# A minibinder against Tctex-type dynein light chain

A lone tryptophan marks one side of this site on the Tctex-type dynein light chain from Cyclophyllidea tapeworms. It belongs to a polar, partly acidic loop, and the site also takes in several strands, a helix and the end of the chain.

Target sequence: MYGRNDYRGDEVSFEVIHKSSKRGSERRFMDESERRTTFVVDEVTNIVKESIENNIGSSSYVHTKVPQWTSTIVEQILNQLTKLGKPFKYIVTCVIMQKCGAGLHTASSCYWDNSTDGSCTVKWENKSMYFIVTVFGLAI

Starting minibinder, 68 residues: MTFEERRKEIEASGNELLEQKLKHSPVLIQFKKDGTANIYIYKDEDDEEPSIFISDVANPEIIKKHFQ

This is the structural model for those sequences.
């Protein structure tokens, strides 16, 4: 089998997002009906964190497992987001980096400037690895 | 490059293309021969650049499944 599992193998590379959105400049209460059809950042953040914890926990970095870890985490996040039943298509990116003593320093800003699309970036780490997961929600 | 210009560029490359016009965001996904995908998300078709560009995504089959 020539394949998907052997392709790339370099899941530690960064995927760069070059656009900002301005949705985060407003804060207001949402009623229950509105919450069922909007991108709720706290809800998405919890889904992402749970997926990473369940698949990774305290595991040590193993280079040959990175592609499988990445695929499994992304697929689980998409499945859980879909179960919310909200009118969105989602794009999920996942970056896994081995800690090497230099640390990870990153800065990013993404504002979504329409009232219904949303995004959320979750940073997670354990003793040997950093995770950066971004979710984009695109209203249908 | 505008949405139409990008679409034509991807078509000319011979790569597989997935196009969806969602409620607010026209999307183009280019599936490259090296097994990765580029994702272009526009706010407006006439914008000179996508609002979001994600390059060299390593999980193209997951993307296809979700968008189909």
């Amino acid at each position: 089998m020539y394949g998907r599992n052997d392709y790339r193998g370099d899941e530690v590379s960064f995927e760069v997002i070059h656009k900002s959105s301005k949705r985060g400049s407003e804060r207001r209460f949402m009623d229950e009906s509105e919450r069922r059809t909007t991108f709720v950042v706290d809800e998405v953040t919890n889904i992402v964190k749970e997926s990473i914890e369940n698949n990774i926990g305290s595991s040590s970095y193993v280079h040959t497992k990175v592609p499988q870890w990445t695929s499994t985490i992304v697929e689980q996040i998409l499945n859980q987001l879909t179960k919310l039943g909200k009118p969105f298509k989602y794009i999920v990116t996942c970056v896994i980096m081995q800690k090497c003593g230099a640390g990870l320093h990153t800065a990013s800003s993404c504002y979504w400037d329409n009232s219904t699309d949303g995004s959320c970036t979750v940073k997670w780490e354990n003793k040997s690895m950093y995770f950066i997961v971004t979710v984009f929600g695109l209203a249908i | 490059m505008t949405f139409e210009e990008r679409r034509k560029e991807i078509e000319a490359s011979g790569n597989e293309l997935l196009e969806q016009k969602l409620k607010h965001s026209p999307v183009l996904i280019q599936f490259k021969k090296d097994g990765t995908a580029n994702i272009y998300i526009y706010k407006d078709e006439d914008d000179e650049e996508p609002s979001i560009f994600i390059s060299d995504v390593a999980n193209p089959e997951i993307i296809k499944k979700h968008f189909q």

Each variant was built on the best design so far, the current lead, and its substitutions refer to the binder. All structures and binding changes here were predicted by computation, and none was observed experimentally.

## The binder's loop and the target's C-terminus

K23R, H24G and Q68K together were predicted to be highly unfavorable for binding. The binder's Lys23 had made a backbone hydrogen bond with the target's Ala139, and its His24 had hydrogen-bonded to the target's Thr116. The variant had no reliable pose. Glycine may have removed the Thr116 bond and loosened the loop.

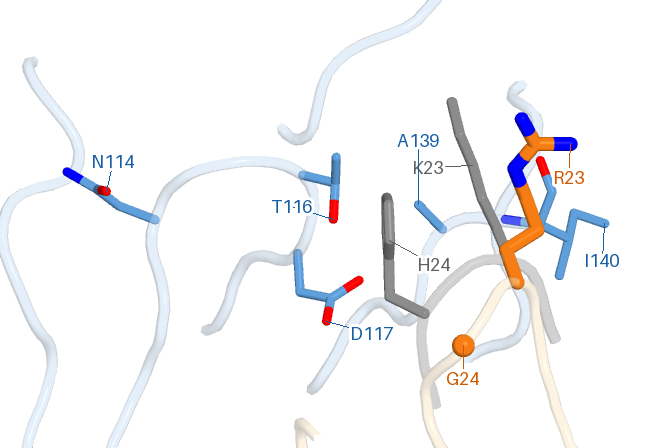
K23R and H24G near the target's Thr116, Ala139 and Ile140, with old side chains gray, new ones orange and target residues blue. Here and below, any dashes link polar atoms that lie close in one sampled model; the text goes by what most predictions agree on, which may be fewer bonds.

F53L, I54V and N59S likely made the binder looser than the current lead. The binder's Ile54 had rested on the target's Thr93 and Phe136, and its Asn59 had hydrogen-bonded to the target's Ser71. No dependable pose emerged, but the shorter side chains may have fallen short of these partners.

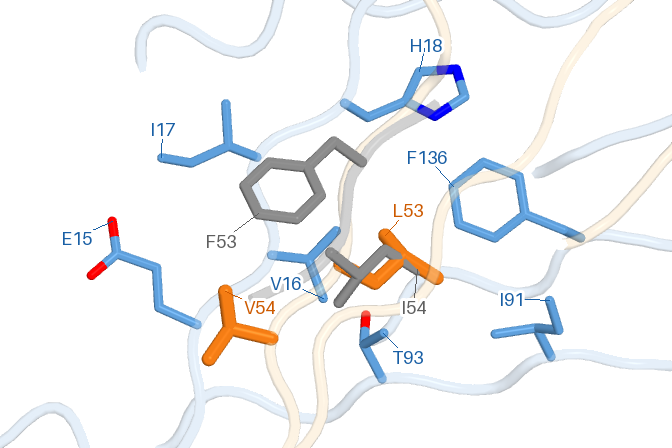
I54V and F53L with the target's Ile91, Thr93 and Phe136.

Introducing L22P, T36G and S55A gave much looser predicted binding and an uncertain placement. Of these binder residues, only Leu22 had steadily touched the target, at Lys89 and Leu138. Proline could have reduced that packing and distorted the neighboring backbone.

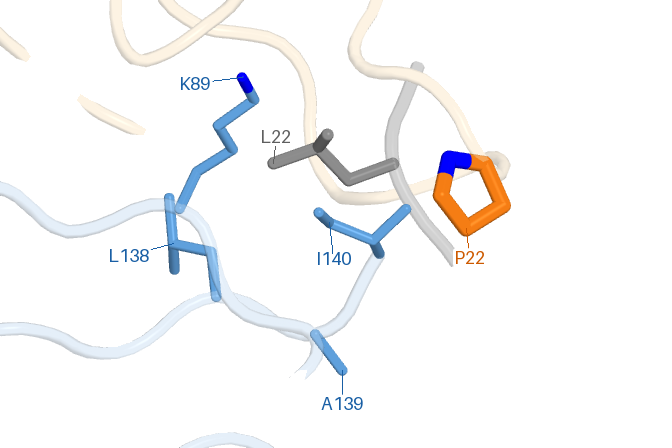
L22P, overlaid on the earlier pose, near the target's Lys89 and Leu138.

With K23A, E61D and F67G, modelled binding got far worse, and the complex was poorly defined. The binder's Lys23 had lain against the target's Ala139 and Ile140, and its Phe67 against Lys89 and Ile91. Trimming both presumably removed buried surface, and glycine also tends to destabilize helices.

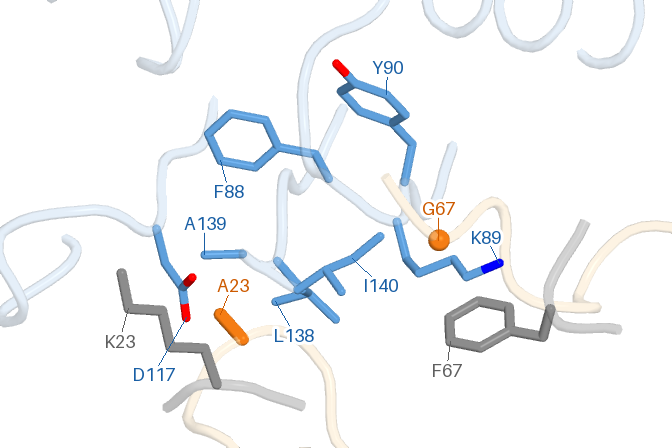
K23A and F67G, overlaid on the earlier pose, with the target's Lys89 and Ala139.

## The binder's second helix and strands

S25A, P50L and I62L, compared with the current lead, were predicted to reduce affinity greatly. Alanine lacked the hydroxyl with which the binder's Ser25 could bond to the target's Asp117, while the binder's Ile62 had contacted the target's Ser71 and Glu75. Without a trustworthy pose, the cause remained open.

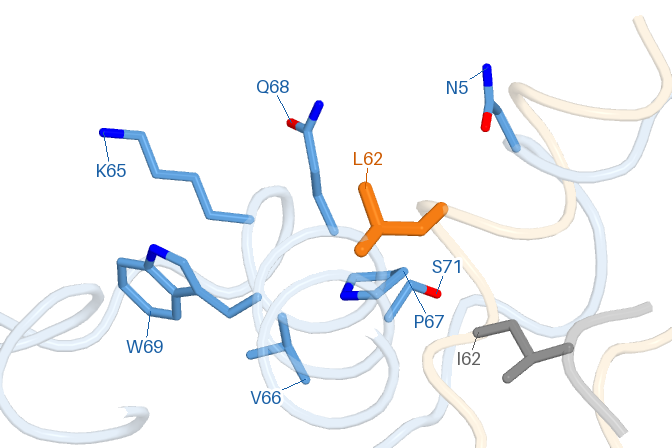
I62L, overlaid on the earlier pose, with the target's Gln68, Trp69 and Ser71.

In the K23R, I41F and I52Q variant, predicted recognition was poorer than in the current lead, and no pose was convincing. The binder's Ile41 had covered the target's Ile91 and Leu138, and its Ile52 had covered Trp112 and Phe136. Phenylalanine may have crowded the first pair, and polar glutamine may have suited the aromatic pair badly.

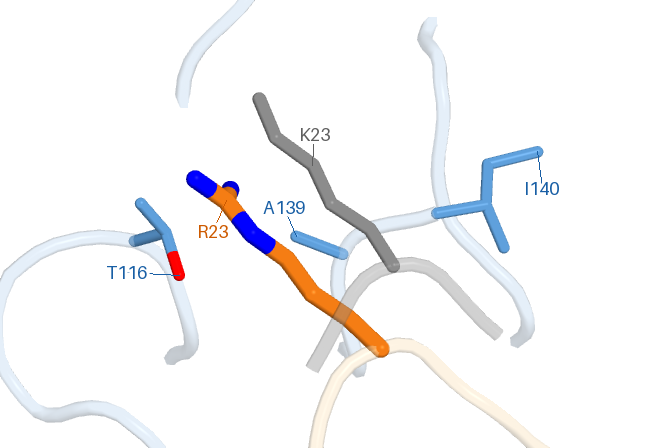
K23R beside the target's Thr116, Ala139 and Ile140.

H24E, I39H and I62V were computed to be strongly unfavorable for binding, leaving the binder's position unresolved. Glutamate added negative charge near the target's acidic loop, histidine replaced a nonpolar partner of the target's Ile91, and valine offered the target's helix less surface. Any of these could have contributed.

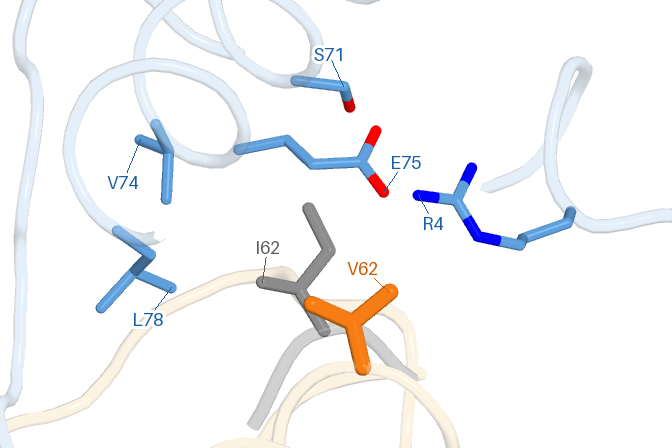
I62V, overlaid on the earlier pose, facing the target's Ser71, Val74 and Glu75.

H24N, F53Q and I62L likely made the binder tighter, and this variant became the current lead. The binder's Asn24 kept the hydrogen bond to the target's Thr116, while its Gln53 made no lasting contact. In a shifted pose, the binder's Leu62 met the target's Val74 and Glu75, and its Asn59 lost the bond to Ser71. Leucine against valine was a plausible hydrophobic gain, although the earlier I62L variant showed that it guaranteed nothing.

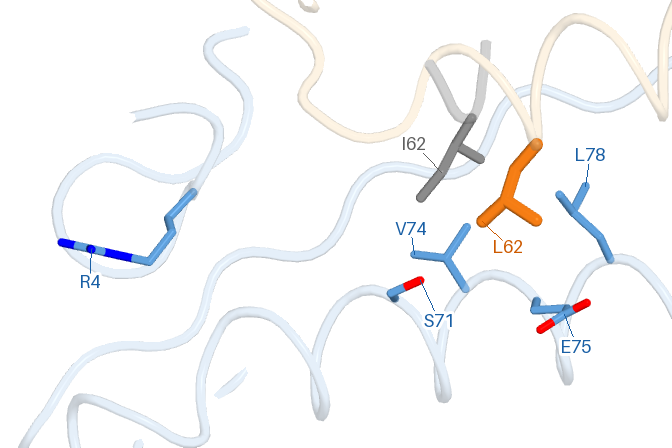
I62L with the target's Ser71, Val74, Glu75 and Leu78.

Introducing K23I, N24V and L62A led to far looser predicted binding, with no settled pose. Valine could not repeat the side-chain hydrogen bonding that asparagine offered the target's Thr116, and alanine was probably too short to reach the target's Val74.

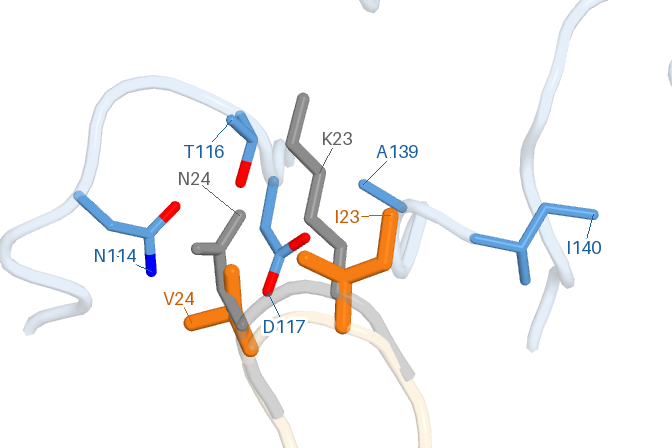
K23I and N24V near the target's Thr116, Ala139 and Ile140.

## The strand around the target's Tyr90

When it came to L22P, T36S and H66Q, computed binding got much worse. The binder's His66 had nestled against the target's Leu78, Lys89 and Tyr90, with hydrogen bonds to the latter two. The variant could not be placed reliably. Glutamine may have fitted less well than the flat ring, though proline at binder position 22 was again a suspect.

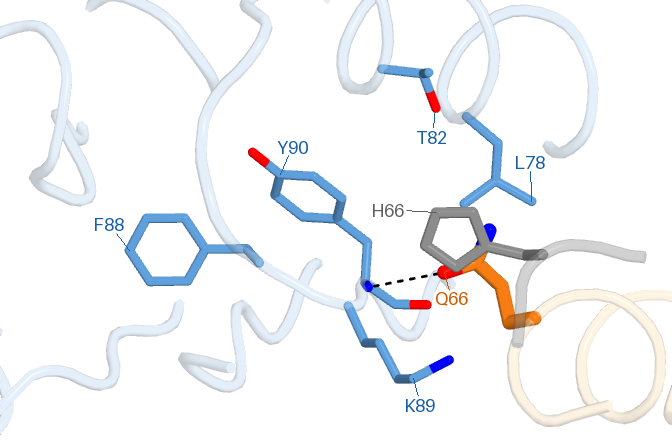
H66Q among the target's Leu78, Lys89 and Tyr90.

L22Q, I39N and F67W were predicted to lower affinity sharply relative to the current lead, and gave no credible complex. Polar amides replaced the binder's hydrophobic contacts with the target's Leu138 and Ile91, where burial would probably be costly. Tryptophan may also have been too large beside the target's Lys89.

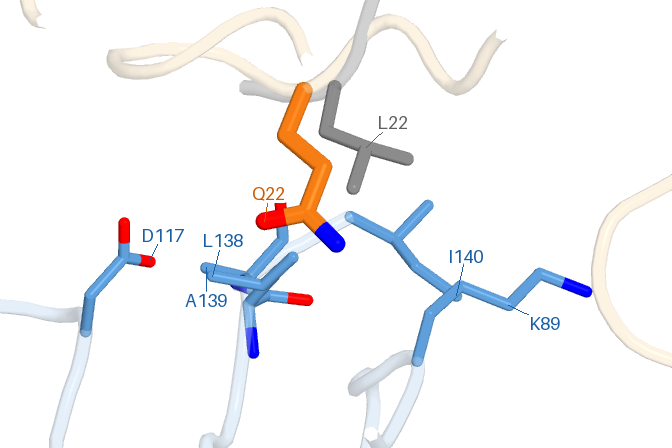
L22Q, overlaid on the earlier pose, with the target's Lys89 and Leu138.

In the I29F, S55R and A58S variant, predicted recognition improved, and all three substitutions were carried forward. The binder's Phe29 reached the target's Ile91, which the smaller isoleucine had not steadily done, while its Arg55 and Ser58 made no persistent contact. The binder's Phe67 also gained the target's Tyr90, and its Leu22 left Lys89. Fuller hydrophobic coverage was a possible explanation, though no substitution was tested alone.

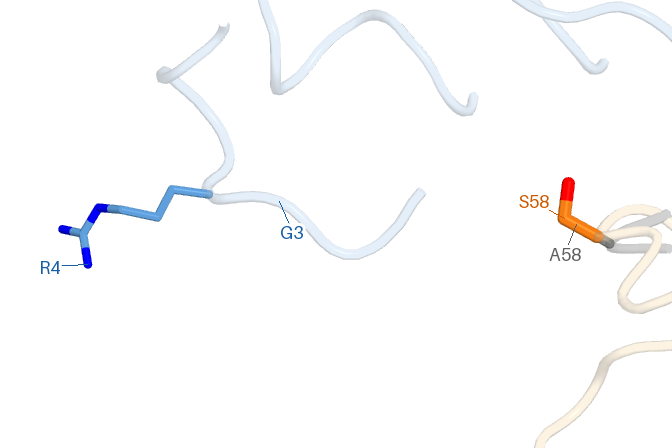
A58S near the target's Gly3 and Arg4.

S25Y, S51A and H66T were very unfavorable for modelled binding, and the pose was indeterminate. Tyrosine put a large ring where the binder's small Ser25 had bonded to the target's Asp117. Threonine probably could not span the space that histidine had filled between the target's Leu78 and Tyr90.

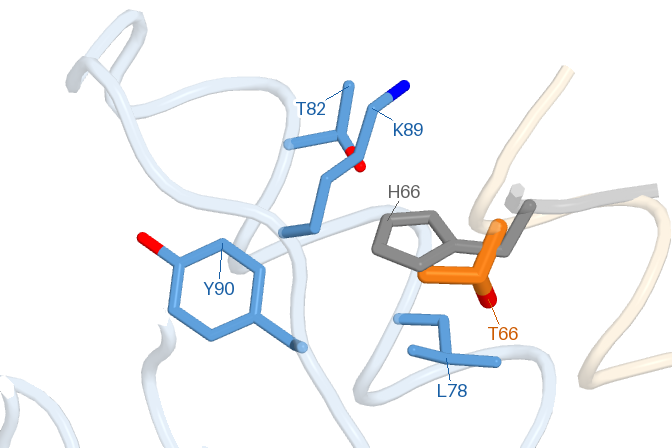
H66T, overlaid on the earlier pose, with the target's Leu78, Lys89 and Tyr90.

## The loop and helix at opposite ends of the interface

K23I, N24T and I52M likely made the binder much looser than the current lead, with no clear docking position. Isoleucine and threonine both branch close to the backbone, which may have strained the binder's loop beside the target's Ala139 and Thr116. Flexible methionine may also have fitted the target's Trp112 and Phe136 less snugly.

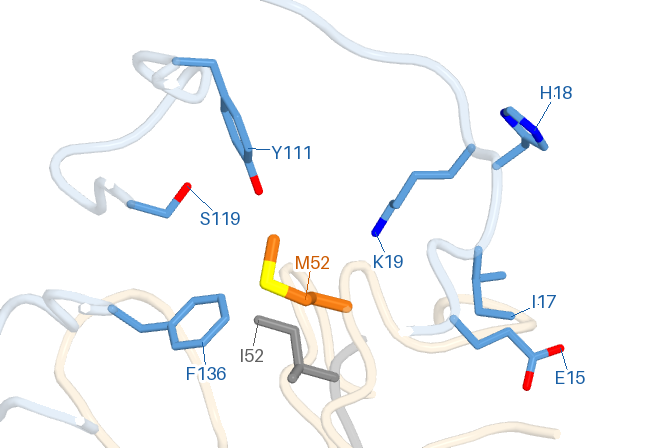
I52M with the target's Ile17, Tyr111 and Phe136.

Introducing K23L, P26S and D44K gave tighter predicted binding and a new current lead. The binder's Leu23 preserved the backbone bond to the target's Ala139 and the packing on Ala139 and Ile140, nonpolar neighbors that plausibly suited leucine. The binder's Ser26 and Lys44 had no steady partners. As the pose moved, its Ser25 lost the target's Asp117, and its Phe29 and Ile41 lost Ile91, so the contacts alone did not explain the gain.

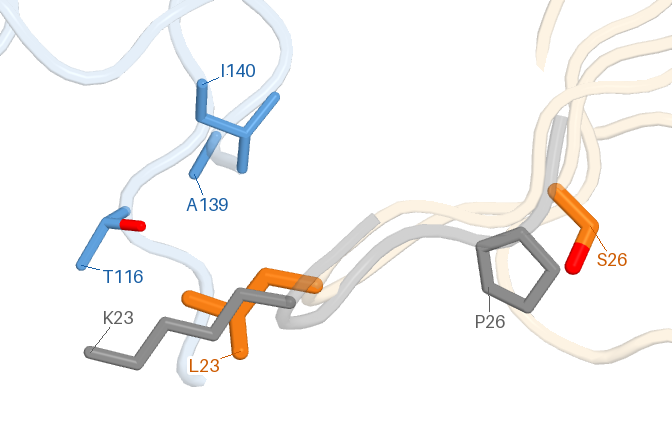
K23L and P26S near the target's Thr116, Ala139 and Ile140.

With L23F, I63V and H66R, predicted binding deteriorated greatly, and no pose could be trusted. The binder's Ile63 had touched the target's Ile91, which valine might not reach. Arginine brought positive charge near the target's Lys89, and phenylalanine may have been too bulky against the target's C-terminus.

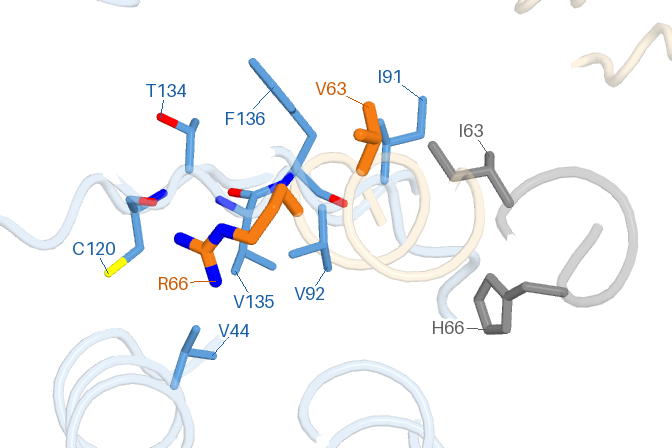
H66R and I63V, overlaid on the earlier pose, with the target's Ile91, Val92 and Phe136.

L23K, R55S and L62I, all returns to starting residues, were predicted to reduce affinity compared with the current lead. The binder's Lys23 kept the contacts leucine had made, but its Ile62 missed the target's Val74. The pose shifted, and the binder's His66 exchanged its hydrogen bonds with the target's Lys89 and Tyr90 for one with Asn79. New packing on the target's Lys89 and Trp112 apparently did not compensate. Leucine may have helped seat the binder's helix, but its effect was not isolated.

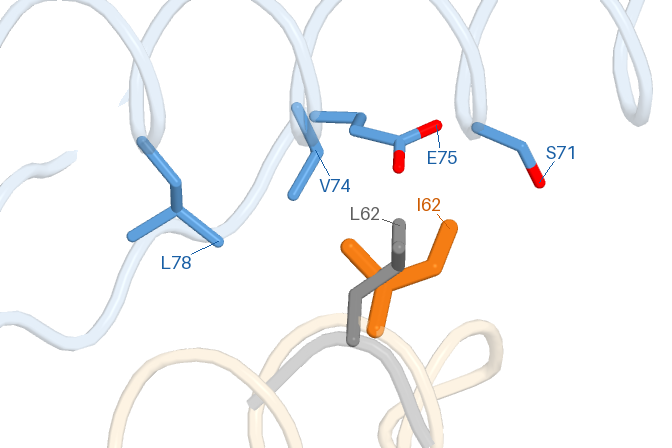
L62I facing the target's Ser71, Val74, Glu75 and Leu78.

In the N24E, P50L and D56M variant, modelled recognition was far poorer than in the current lead. Only the binder's Asn24 had been in steady contact, with the target's Ser115 and Thr116. No firm pose was found, but repulsion from the target's Asp113 and Asp117 would fit both variants that carried glutamate here.

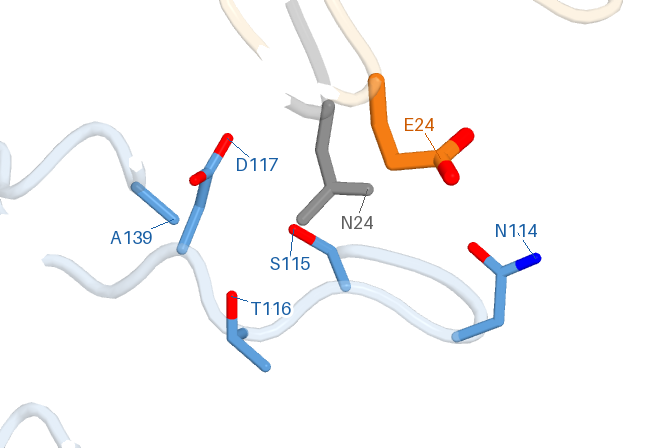
N24E, overlaid on the earlier pose, beside the target's Ser115, Thr116 and Asp117.

K43D, L62R and H66W were predicted to be highly unfavorable for binding. The binder's Asp43 bonded to the backbone of the target's Asp113 but brought like charges together. Its Arg62 hydrogen-bonded to the target's Ser71 and still touched Val74, but left Glu75. Its Trp66 kept the target's Leu78 and the bond to Tyr90, while losing Lys89 and the packing on Tyr90. Repulsion and lost packing probably outweighed the new hydrogen bonds.

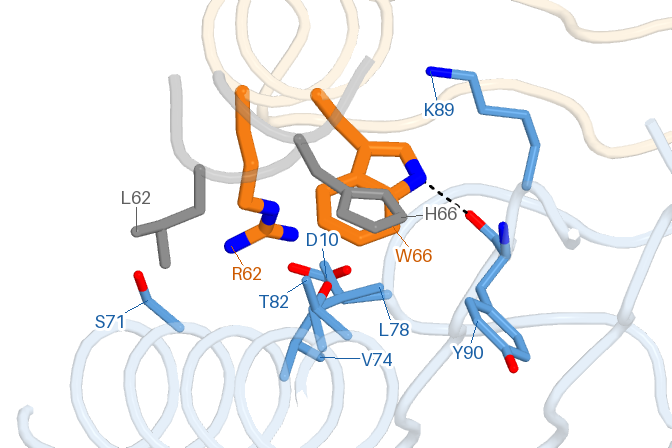
H66W and L62R with the target's Ser71, Val74, Leu78 and Tyr90.

## What the site wants from a binder

The best design overall carried K23L, H24N, P26S, I29F, D44K, F53Q, S55R, A58S and I62L. It was predicted to bind far better than the starting design, with a confidently modelled interface.

Final sequence: MTFEERRKEIEASGNELLEQKLLNSSVLFQFKKDGTANIYIYKKEDDEEPSIQIRDVSNPELIKKHFQ

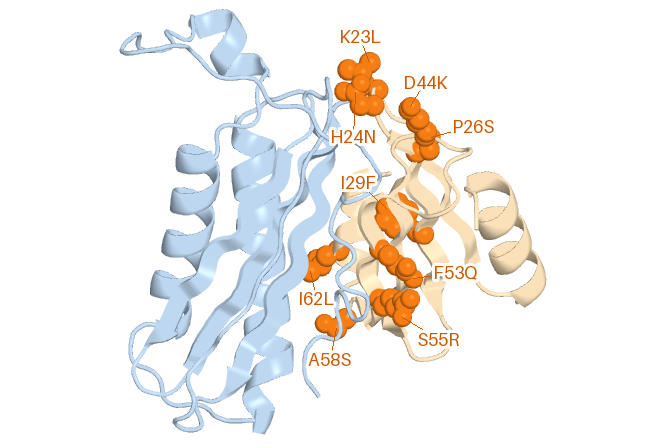
The final complex, with the target pale blue, the binder pale orange and side chains that differ from the start as orange spheres.

Because substitutions came in groups, the preferences at single positions remained inferences. The predictions favored a hydrophobic center: binder Ile39, Ile63 and Phe67 on the target's Ile91, binder Leu22 and Ile41 on Leu138, and binder Ile52 and Ile54 on Phe136, with Ile52 also meeting Trp112.

At one end, they favored binder Leu62 against the target's Val74, and binder His66 packed on Leu78 and hydrogen-bonded to Lys89 and Tyr90. At the other, they favored leucine at binder position 23, with its backbone bonded to the target's Ala139, a neutral hydrogen-bonding asparagine at 24 for Thr116, and lysine at 43 beside Asp113.

The predictions argued against acidic side chains at binder positions 24 and 43, proline at 22, polar replacements in the hydrophobic center, very small side chains at 62 or 67, and each replacement tried for the binder's His66.